The target is a CBM-cenC domain-containing protein from Hymenobacter.

Target sequence: MTLSVTRFAWLAVAALPLVAGCSKTEEKVAPANLITQNDFENLYGWVSATPSLTTEKAHSGRYSVKVSKDVEYGISYISLLGKASASRVQKLNVSGWVMTADPKSTASIVVQVMNPAQGNQQVFWDNIDLKKEVTKANEWTEVKKEFTLPANVEAGHELRVYMWRSGSDQPTYLDDLTITKGE

Starting minibinder: QNLDIPELFRVLRERLGDEELLSELTTAMGEASQEAKNEVMREFADAIERGDDAELRRISREFIEEHQ

Predicted complex (target, then binder):
Amino acid sequence: MTLSVTRFAWLAVAALPLVAGCSKTEEKVAPANLITQNDFENLYGWVSATPSLTTEKAHSGRYSVKVSKDVEYGISYISLLGKASASRVQKLNVSGWVMTADPKSTASIVVQVMNPAQGNQQVFWDNIDLKKEVTKANEWTEVKKEFTLPANVEAGHELRVYMWRSGSDQPTYLDDLTITKGE
Amino acid sequence: QNLDIPELFRVLRERLGDEELLSELTTAMGEASQEAKNEVMREFADAIERGDDAELRRISREFIEEHQ
């Protein structure tokens, strides 16, 4: 019957909302260890430091994060450790793409753990020192580092990850920041 | 409120105005153990409380030398 083909096509049409419901199954595979990934095109979940968002340069898309003489901090990832991962976080892998105007005077990507219950006491501080990692001006360079948190971190401690001008007086840009839980 | 490394650098920049020193200190902080960072932060906090800018510069230079 010719209706069998038509009814099969209608079954496919009935599946159209499900299929047209975004076909995202191939694109949305995030690693199980992903804490966050930010191309700064969508700031949902980030604490905005609006002065640091720029269209001057980008590794991907239209936006990146800039620190400079007048902007000391980039947009920060901030979360309690227990909220950042369902399992204990002992190691973090942080990567991003950076560009600097002067490799000898550049910024830092900071990984910091604070204890809010004790007046924001610093539990951990470490960095990716971009002065050590970036050798060429005005080129996007991928930087990455694994951080081992101290044994005394707790789910109620607050993880902060951000770009920081520190002692730099030249512009530095960050894009495509990725934070994953290590083993 | 406890002093953390970014707040220390805000104070050092305000009082010393020496961006090269701060750049070298950033590197030293990244190289130092967490225990060494905790100890030097206590030294900085004491010097800040006393308003002793010469001591802030001395602590910075010594820490840089130890961790390069």

All structures and outcomes here are computed, so they describe the predicted quality of an interface and have not been checked by experiment.

## Variant 1

E24M/E31D/K37Q changes three binder residues. In the starting design, E24 grazes the target's K131, E31 forms a salt bridge with its K132, and K37 rests against its W125.

The variant is predicted to bind far more weakly and has no reliable placement on the target. The shorter aspartate may fall short of K132, and glutamine offers less aliphatic chain to lay against a tryptophan, but the effects cannot be separated. The starting sequence remains the working design.

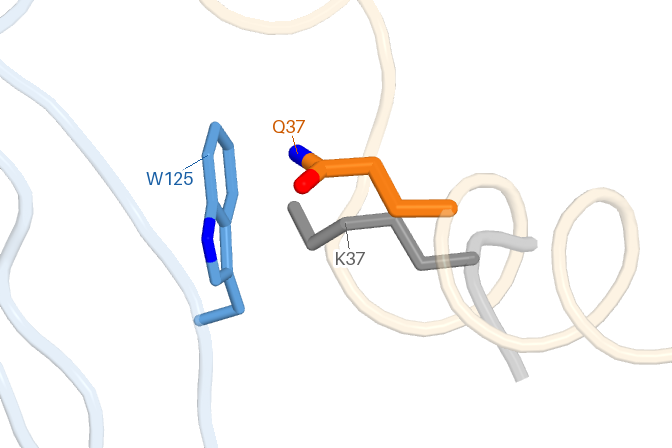
K37Q beside the target's W125, with the variant overlaid on the earlier design's pose; the old side chain is gray, the new one orange and target residues blue. In every panel, a dashed line is a polar contact in that particular model; the text goes by what most predictions agree on, which may be fewer bonds.

## Variant 2

N2L/P6A/R13I alters the binder's N-terminal loop and first helix. N2 hydrogen-bonds to the backbone of target Q118 and lies against Q121, while P6 touches target Y73. R13 pairs with the target's E72 and bonds to its S166 backbone, though it also sits near the like-charged R165.

The modelled interface deteriorates sharply, leaving no trustworthy binding mode. Leucine and isoleucine cannot make side-chain hydrogen bonds, and alanine has less surface than proline, so any of the three changes could contribute.

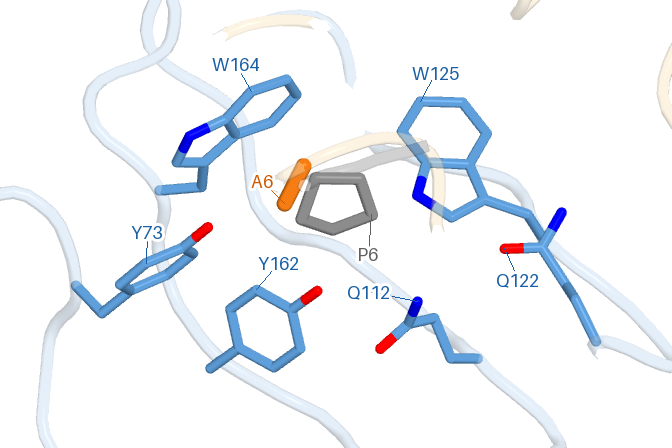
P6A among the target's Y73, Q112, Y162 and W164.

## Variant 3

I5M/T27D/E31H touches each of the first two helices. Binder I5 nestles against the target's Q122, W125 and W164, with a backbone hydrogen bond to Q122. T27 bonds to target D129 and K131, and E31 pairs with target K132.

Predicted binding is much weaker, and the complex takes no dependable shape. Aspartate could be repelled by D129, histidine lacks the negative charge that suits K132, and flexible methionine may fit the tryptophans less well than isoleucine.

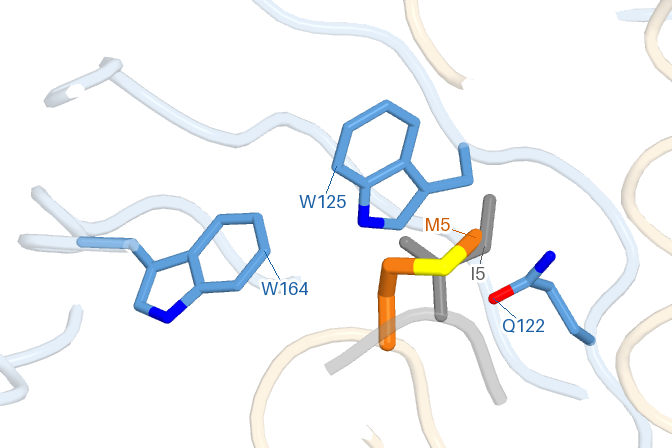
I5M with the target's Q122, W125 and W164.

## Variant 4

Both changes in T26N/M29E lie in the binder's second helix. T26 touches and hydrogen-bonds to the target's S166, and M29 lies against its W125.

The modelled interface deteriorates greatly, with no credible docked arrangement. Glutamate would bring a charge to an aromatic surface that methionine covered, which is a plausible cost, although T26N may share the responsibility.

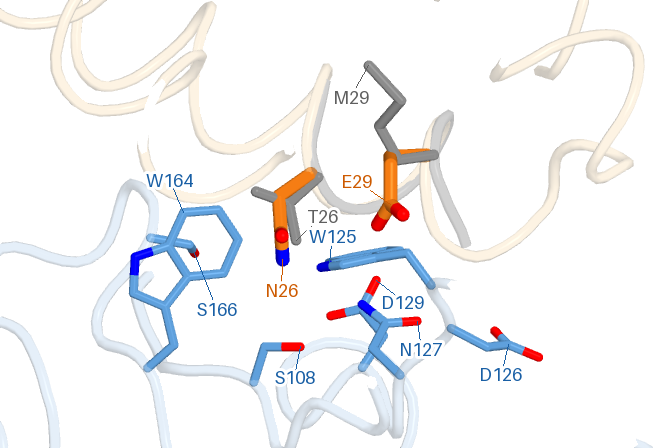
T26N/M29E overlaid on the earlier design's pose, near the target's W125, N127, W164 and S166.

## Variant 5

T26N/T27S replaces two neighboring binder threonines. The first bonds to the target's S166, and the second to its D129 and K131.

This variant is predicted to bind more weakly. N26 only brushes target T106, N127, W164 and S166, and S27 scarcely reaches K131. The binder's N-terminus loosens too, losing the bonds from N2 to target Q118 and from I5 to target Q122, along with D4's contact with target M114. Poor seating of the second helix may shift the whole binder.

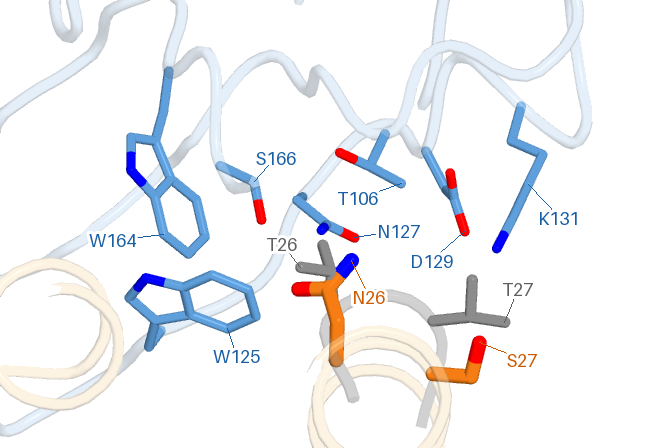
T26N/T27S with the target's T106, N127, D129, K131, W164 and S166.

## Variant 6

T27S/N38D combines a change at the interface with one in the third helix. Binder T27 bonds to the target's D129 and K131, whereas N38 has no lasting contact with the target.

The modelled interface improves, and this becomes the working design. S27 keeps both partners through its hydroxyl, and D38 still makes no consistent contact, so the contacts do not explain the gain. Serine's acceptability here does suggest that T26N was the burden in variant 5.

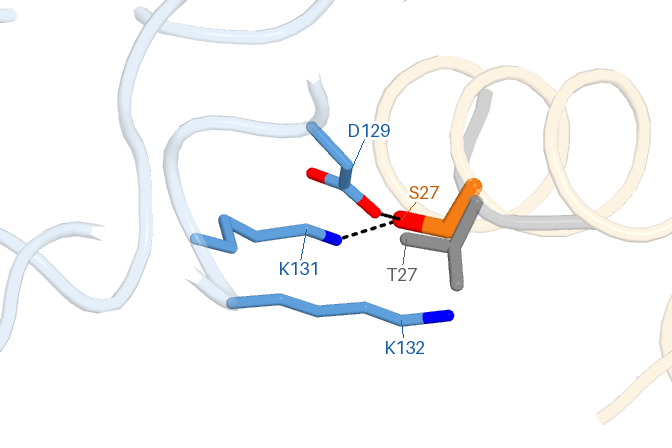
T27S beside the target's D129, K131 and K132.

## Variant 7

S23N is a single change in the binder's second helix, where the serine hydrogen-bonds to target K131.

Predicted binding is essentially unchanged. N23 instead bonds to the target's T106 and lies against T106 and G167, apparently trading one polar contact for another of similar value. The working design keeps serine.

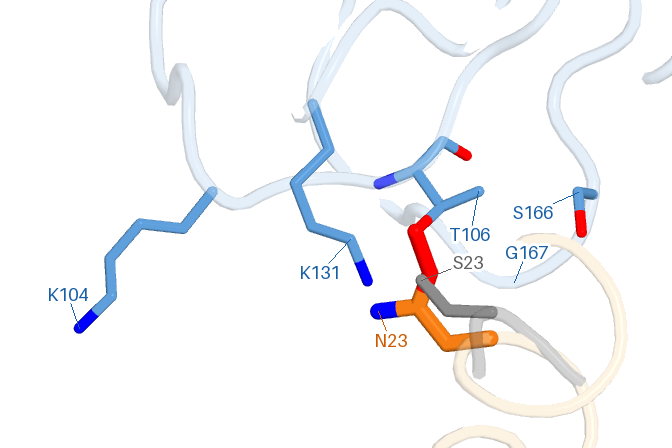
S23N with the target's T106, K131, S166 and G167.

## Variant 8

P6Y/S23H introduces two aromatic rings. In the working design, binder P6 sits against target Q112 and S23 bonds to target K131.

The variant is expected to bind far more weakly, and its position on the target is uncertain. Tyrosine may be too bulky for the space that proline occupies, though the histidine could also interfere.

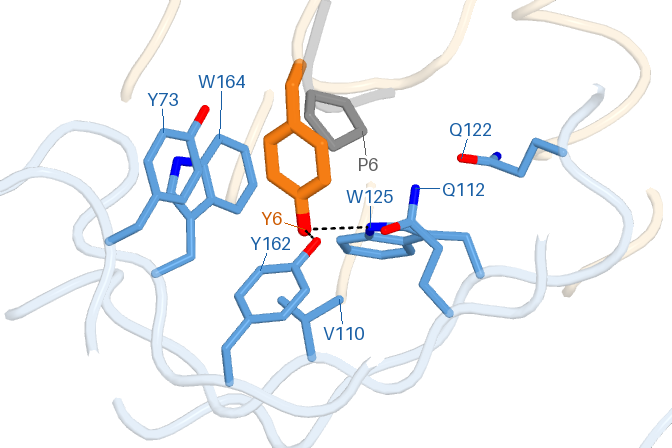
P6Y amid the target's Y73, Q112, W125, Y162 and W164.

## Variant 9

P6R/R13Q changes two positions along the binder's first helix. P6 touches target Q112. R13 has its salt bridge to target E72 and its bond to the S166 backbone, with the target's R165 close by.

The modelled interface deteriorates severely. R6 lies against target Y73 and Y162 and makes a backbone hydrogen bond to Y73, while Q13 holds on to nothing. Binder I5, T26 and K37 gain contacts with target Q112, W164 and D126 respectively, but T26 no longer rests on target S166 and S27 loses its bond to target D129. The long arginine may force a less favorable fit, and the loss of R13's contacts may add to the cost.

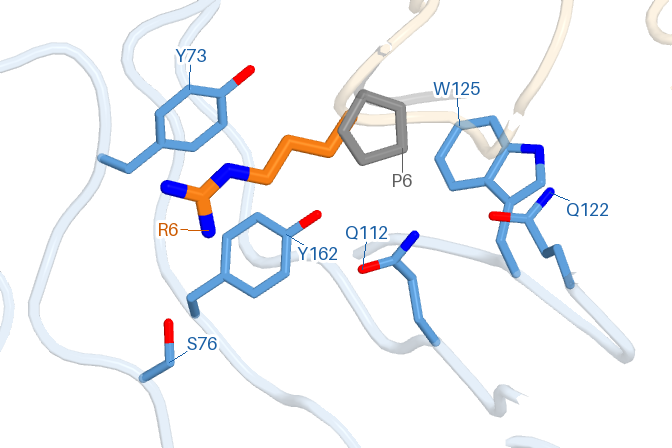
P6R with the target's Y73, Q112, W125 and Y162.

## Variant 10

N2D/D4N/F9Q moves a negative charge along the binder's N-terminal loop and replaces an aromatic residue. N2 contacts the target's Q118 backbone and Q121. D4 bonds to target Q112 while lying against M114 and Q122, and F9 rests on target W164.

Binding is predicted to be much weaker, with no convincing complex. Aspartate cannot donate a side-chain hydrogen bond as N2 can, asparagine may not reproduce D4's bond, and glutamine has no ring to offer W164. Which loss matters most is unresolved.

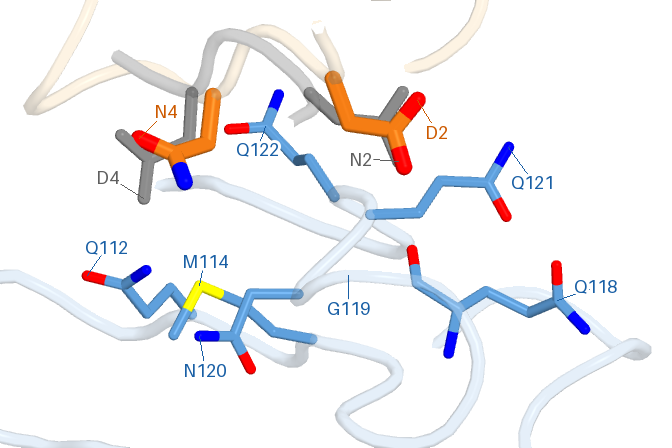
D4N and N2D near the target's Q112, M114, Q118, Q121 and Q122.

## Variant 11

I59L changes a residue in the binder's fourth helix that has no persistent contact with the target.

The variant is predicted to bind more tightly and becomes the working design, now carrying T27S/N38D/I59L. L59 also stays clear of the target, so no direct contact accounts for the result. Leucine generally favors helices more than isoleucine does and may steady the binder's own fold.

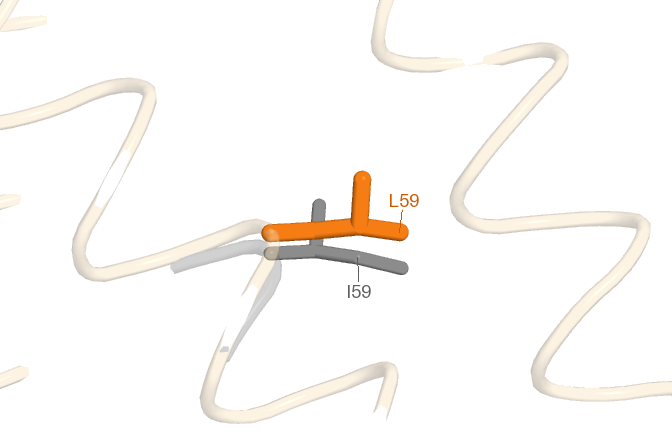
I59L, with no target residue close enough to be drawn.

## Variant 12

F9H/S23N/T26V alters the binder around the target's W164 and the loop that follows it. Binder F9 rests on W164, S23 now lies against target T106 and G167, and T26 touches and bonds to target S166.

The modelled interface improves, and all three changes join the working design. H9 contacts both W164 and S166, N23 touches T106, and V26 sits against W164. Binder P6 moves from target Q112 to Y73 and W164, while I5 leaves W164 and R13 gives up its salt bridge with target E72.

Valine has threonine's shape without the hydroxyl, so better nonpolar coverage of W164 is a plausible reason. S23N made little difference alone, which points toward F9H or T26V, but neither is isolated.

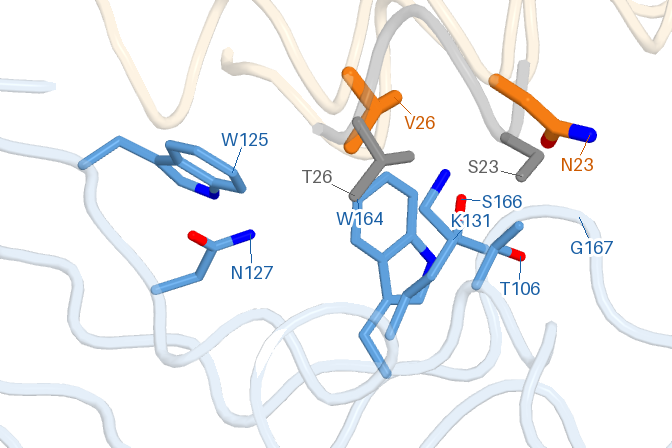
T26V and S23N with the target's T106, K131, W164, S166 and G167.

## Variant 13

D4N/N23S removes a charge from the binder's N-terminal loop and restores serine in the second helix. D4 bonds to target Q112 and lies against M114 and Q122, while N23 touches target T106.

Predicted binding weakens greatly. N4 retains only Q122, and binder N2 loses contact with target G119. S23 keeps T106 and bonds to target K131, and the links from binder R13 to target E72 and from S27 to target D129 return without rescuing the variant. Because serine and asparagine performed alike at position 23 earlier, D4N is the likelier cause, perhaps because a carboxylate anchors the loop to Q112 better than an amide.

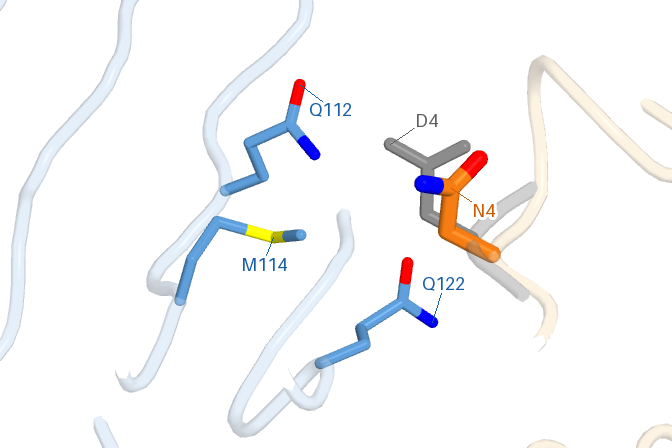
D4N beside the target's Q112, M114 and Q122.

## Variant 14

D4N/I5S/Q34R changes three residues facing the target's strands. Binder D4 contacts target Q112, M114 and Q122. I5 makes a backbone bond to Q122 and touches target W125, and Q34 lies against target F124 while bonding to the W125 backbone.

The modelled interface deteriorates drastically, and no reliable arrangement emerges. D4N is again a suspect, but serine also removes hydrophobic bulk beside W125, and arginine may not match glutamine's hydrogen-bond geometry.

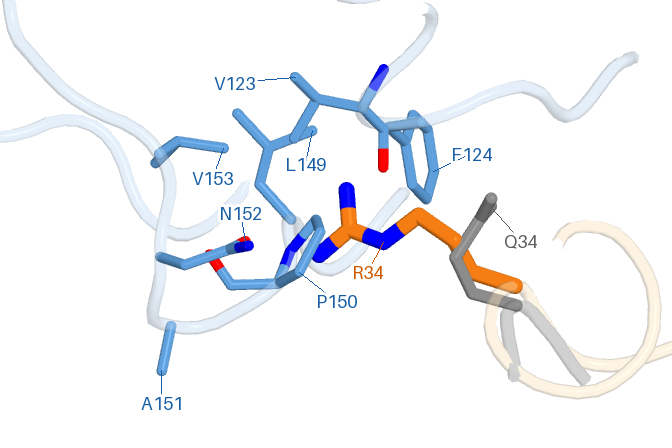
Q34R overlaid on the earlier design's pose, near the target's V123, F124, P150 and N152.

## Variant 15

V26L enlarges a single side chain in the binder's second helix, where valine sits against target W164.

The variant is predicted to bind more weakly. L26 still touches W164, but binder M29 loses contact with target W125, and K37 loses a hydrogen bond to that residue's backbone. The longer leucine probably props the binder away from W125, suggesting that size matters here as well as hydrophobicity.

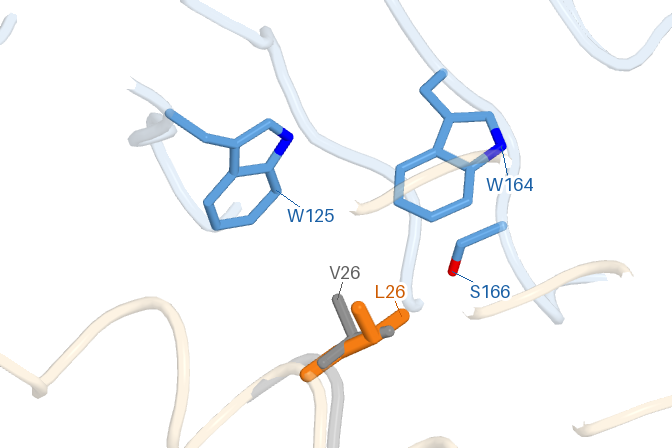
V26L with the target's W125, W164 and S166.

## Variant 16

N23S/V26T/S27T returns three second-helix positions to their starting residues. Binder N23 touches target T106, V26 rests on target W164, and S27 only skims target D129.

The modelled interface deteriorates by a wide margin. S23 bonds to target K131, T27 to D129 and K131, and binder R13 to the target's S166 backbone. However, T26 makes only glancing contacts, binder H9 leaves S166, and N2 leaves target G119. The added hydrogen bonds seem not to compensate for poorer packing at W164, although V26T is not tested alone.

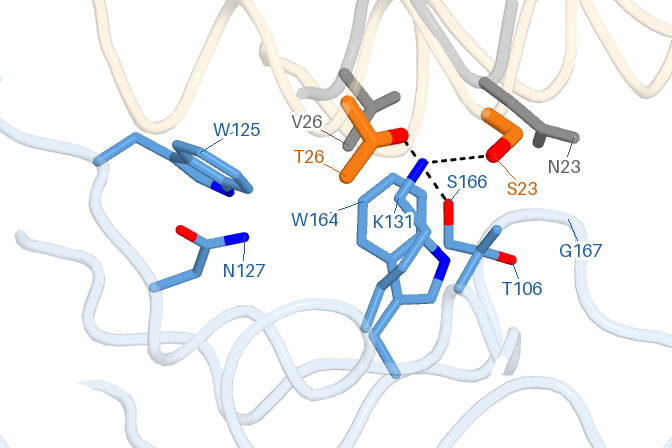
V26T and N23S with the target's T106, W125, K131, W164 and S166.

## What the predictions favor

The best design is variant 12, which carries F9H/S23N/T26V/T27S/N38D/I59L. It is predicted to bind far more tightly than the starting design, and its interface is modelled with confidence.

Final sequence: QNLDIPELHRVLRERLGDEELLNELVSAMGEASQEAKDEVMREFADAIERGDDAELRRLSREFIEEHQ

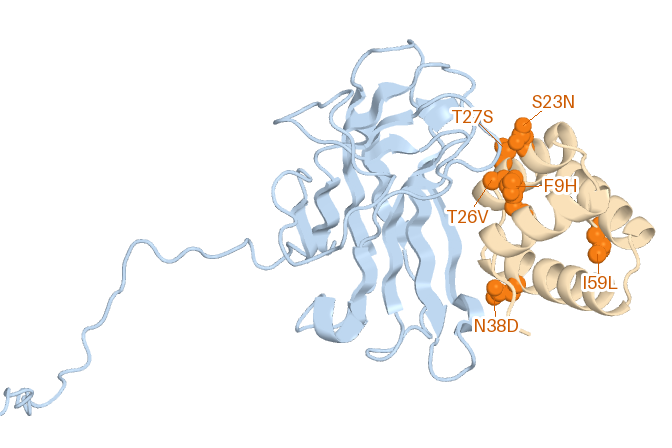
The final complex, with the target pale blue, the binder pale orange and side chains that differ from the start shown as orange spheres.

The predictions favor close packing on the target's two tryptophans. W164 is covered by binder P6, H9 and V26, which suggests a compact residue at position 6, a ring at 9 and a small, branched, nonpolar side chain at 26. Leucine at 26 is less favorable, as are the variants with asparagine there or a return to threonine. Target W125 is met by binder I5, M29 and K37, all of which offer nonpolar surface.

Polar contacts appear to hold the edges in place. The favored binder has N2 bonding to the target's Q118 and G119 backbone, D4 to target Q112, and the I5 backbone to target Q122. Binder Q34 and K37 bond to the W125 backbone, and an acidic E31 pairs with target K132. Position 23 accepts serine or asparagine, the best design has serine at 27, and L59 helps without touching the target.

The predictions argue against replacing P6, removing D4's charge, disturbing E31, or putting serine at 5 or glutamate at 29, though each of these was tested only alongside other changes. Extra polar contacts with target E72, D129 or K131 do not appear to be worth a looser fit around the tryptophans or the binder's N-terminal loop.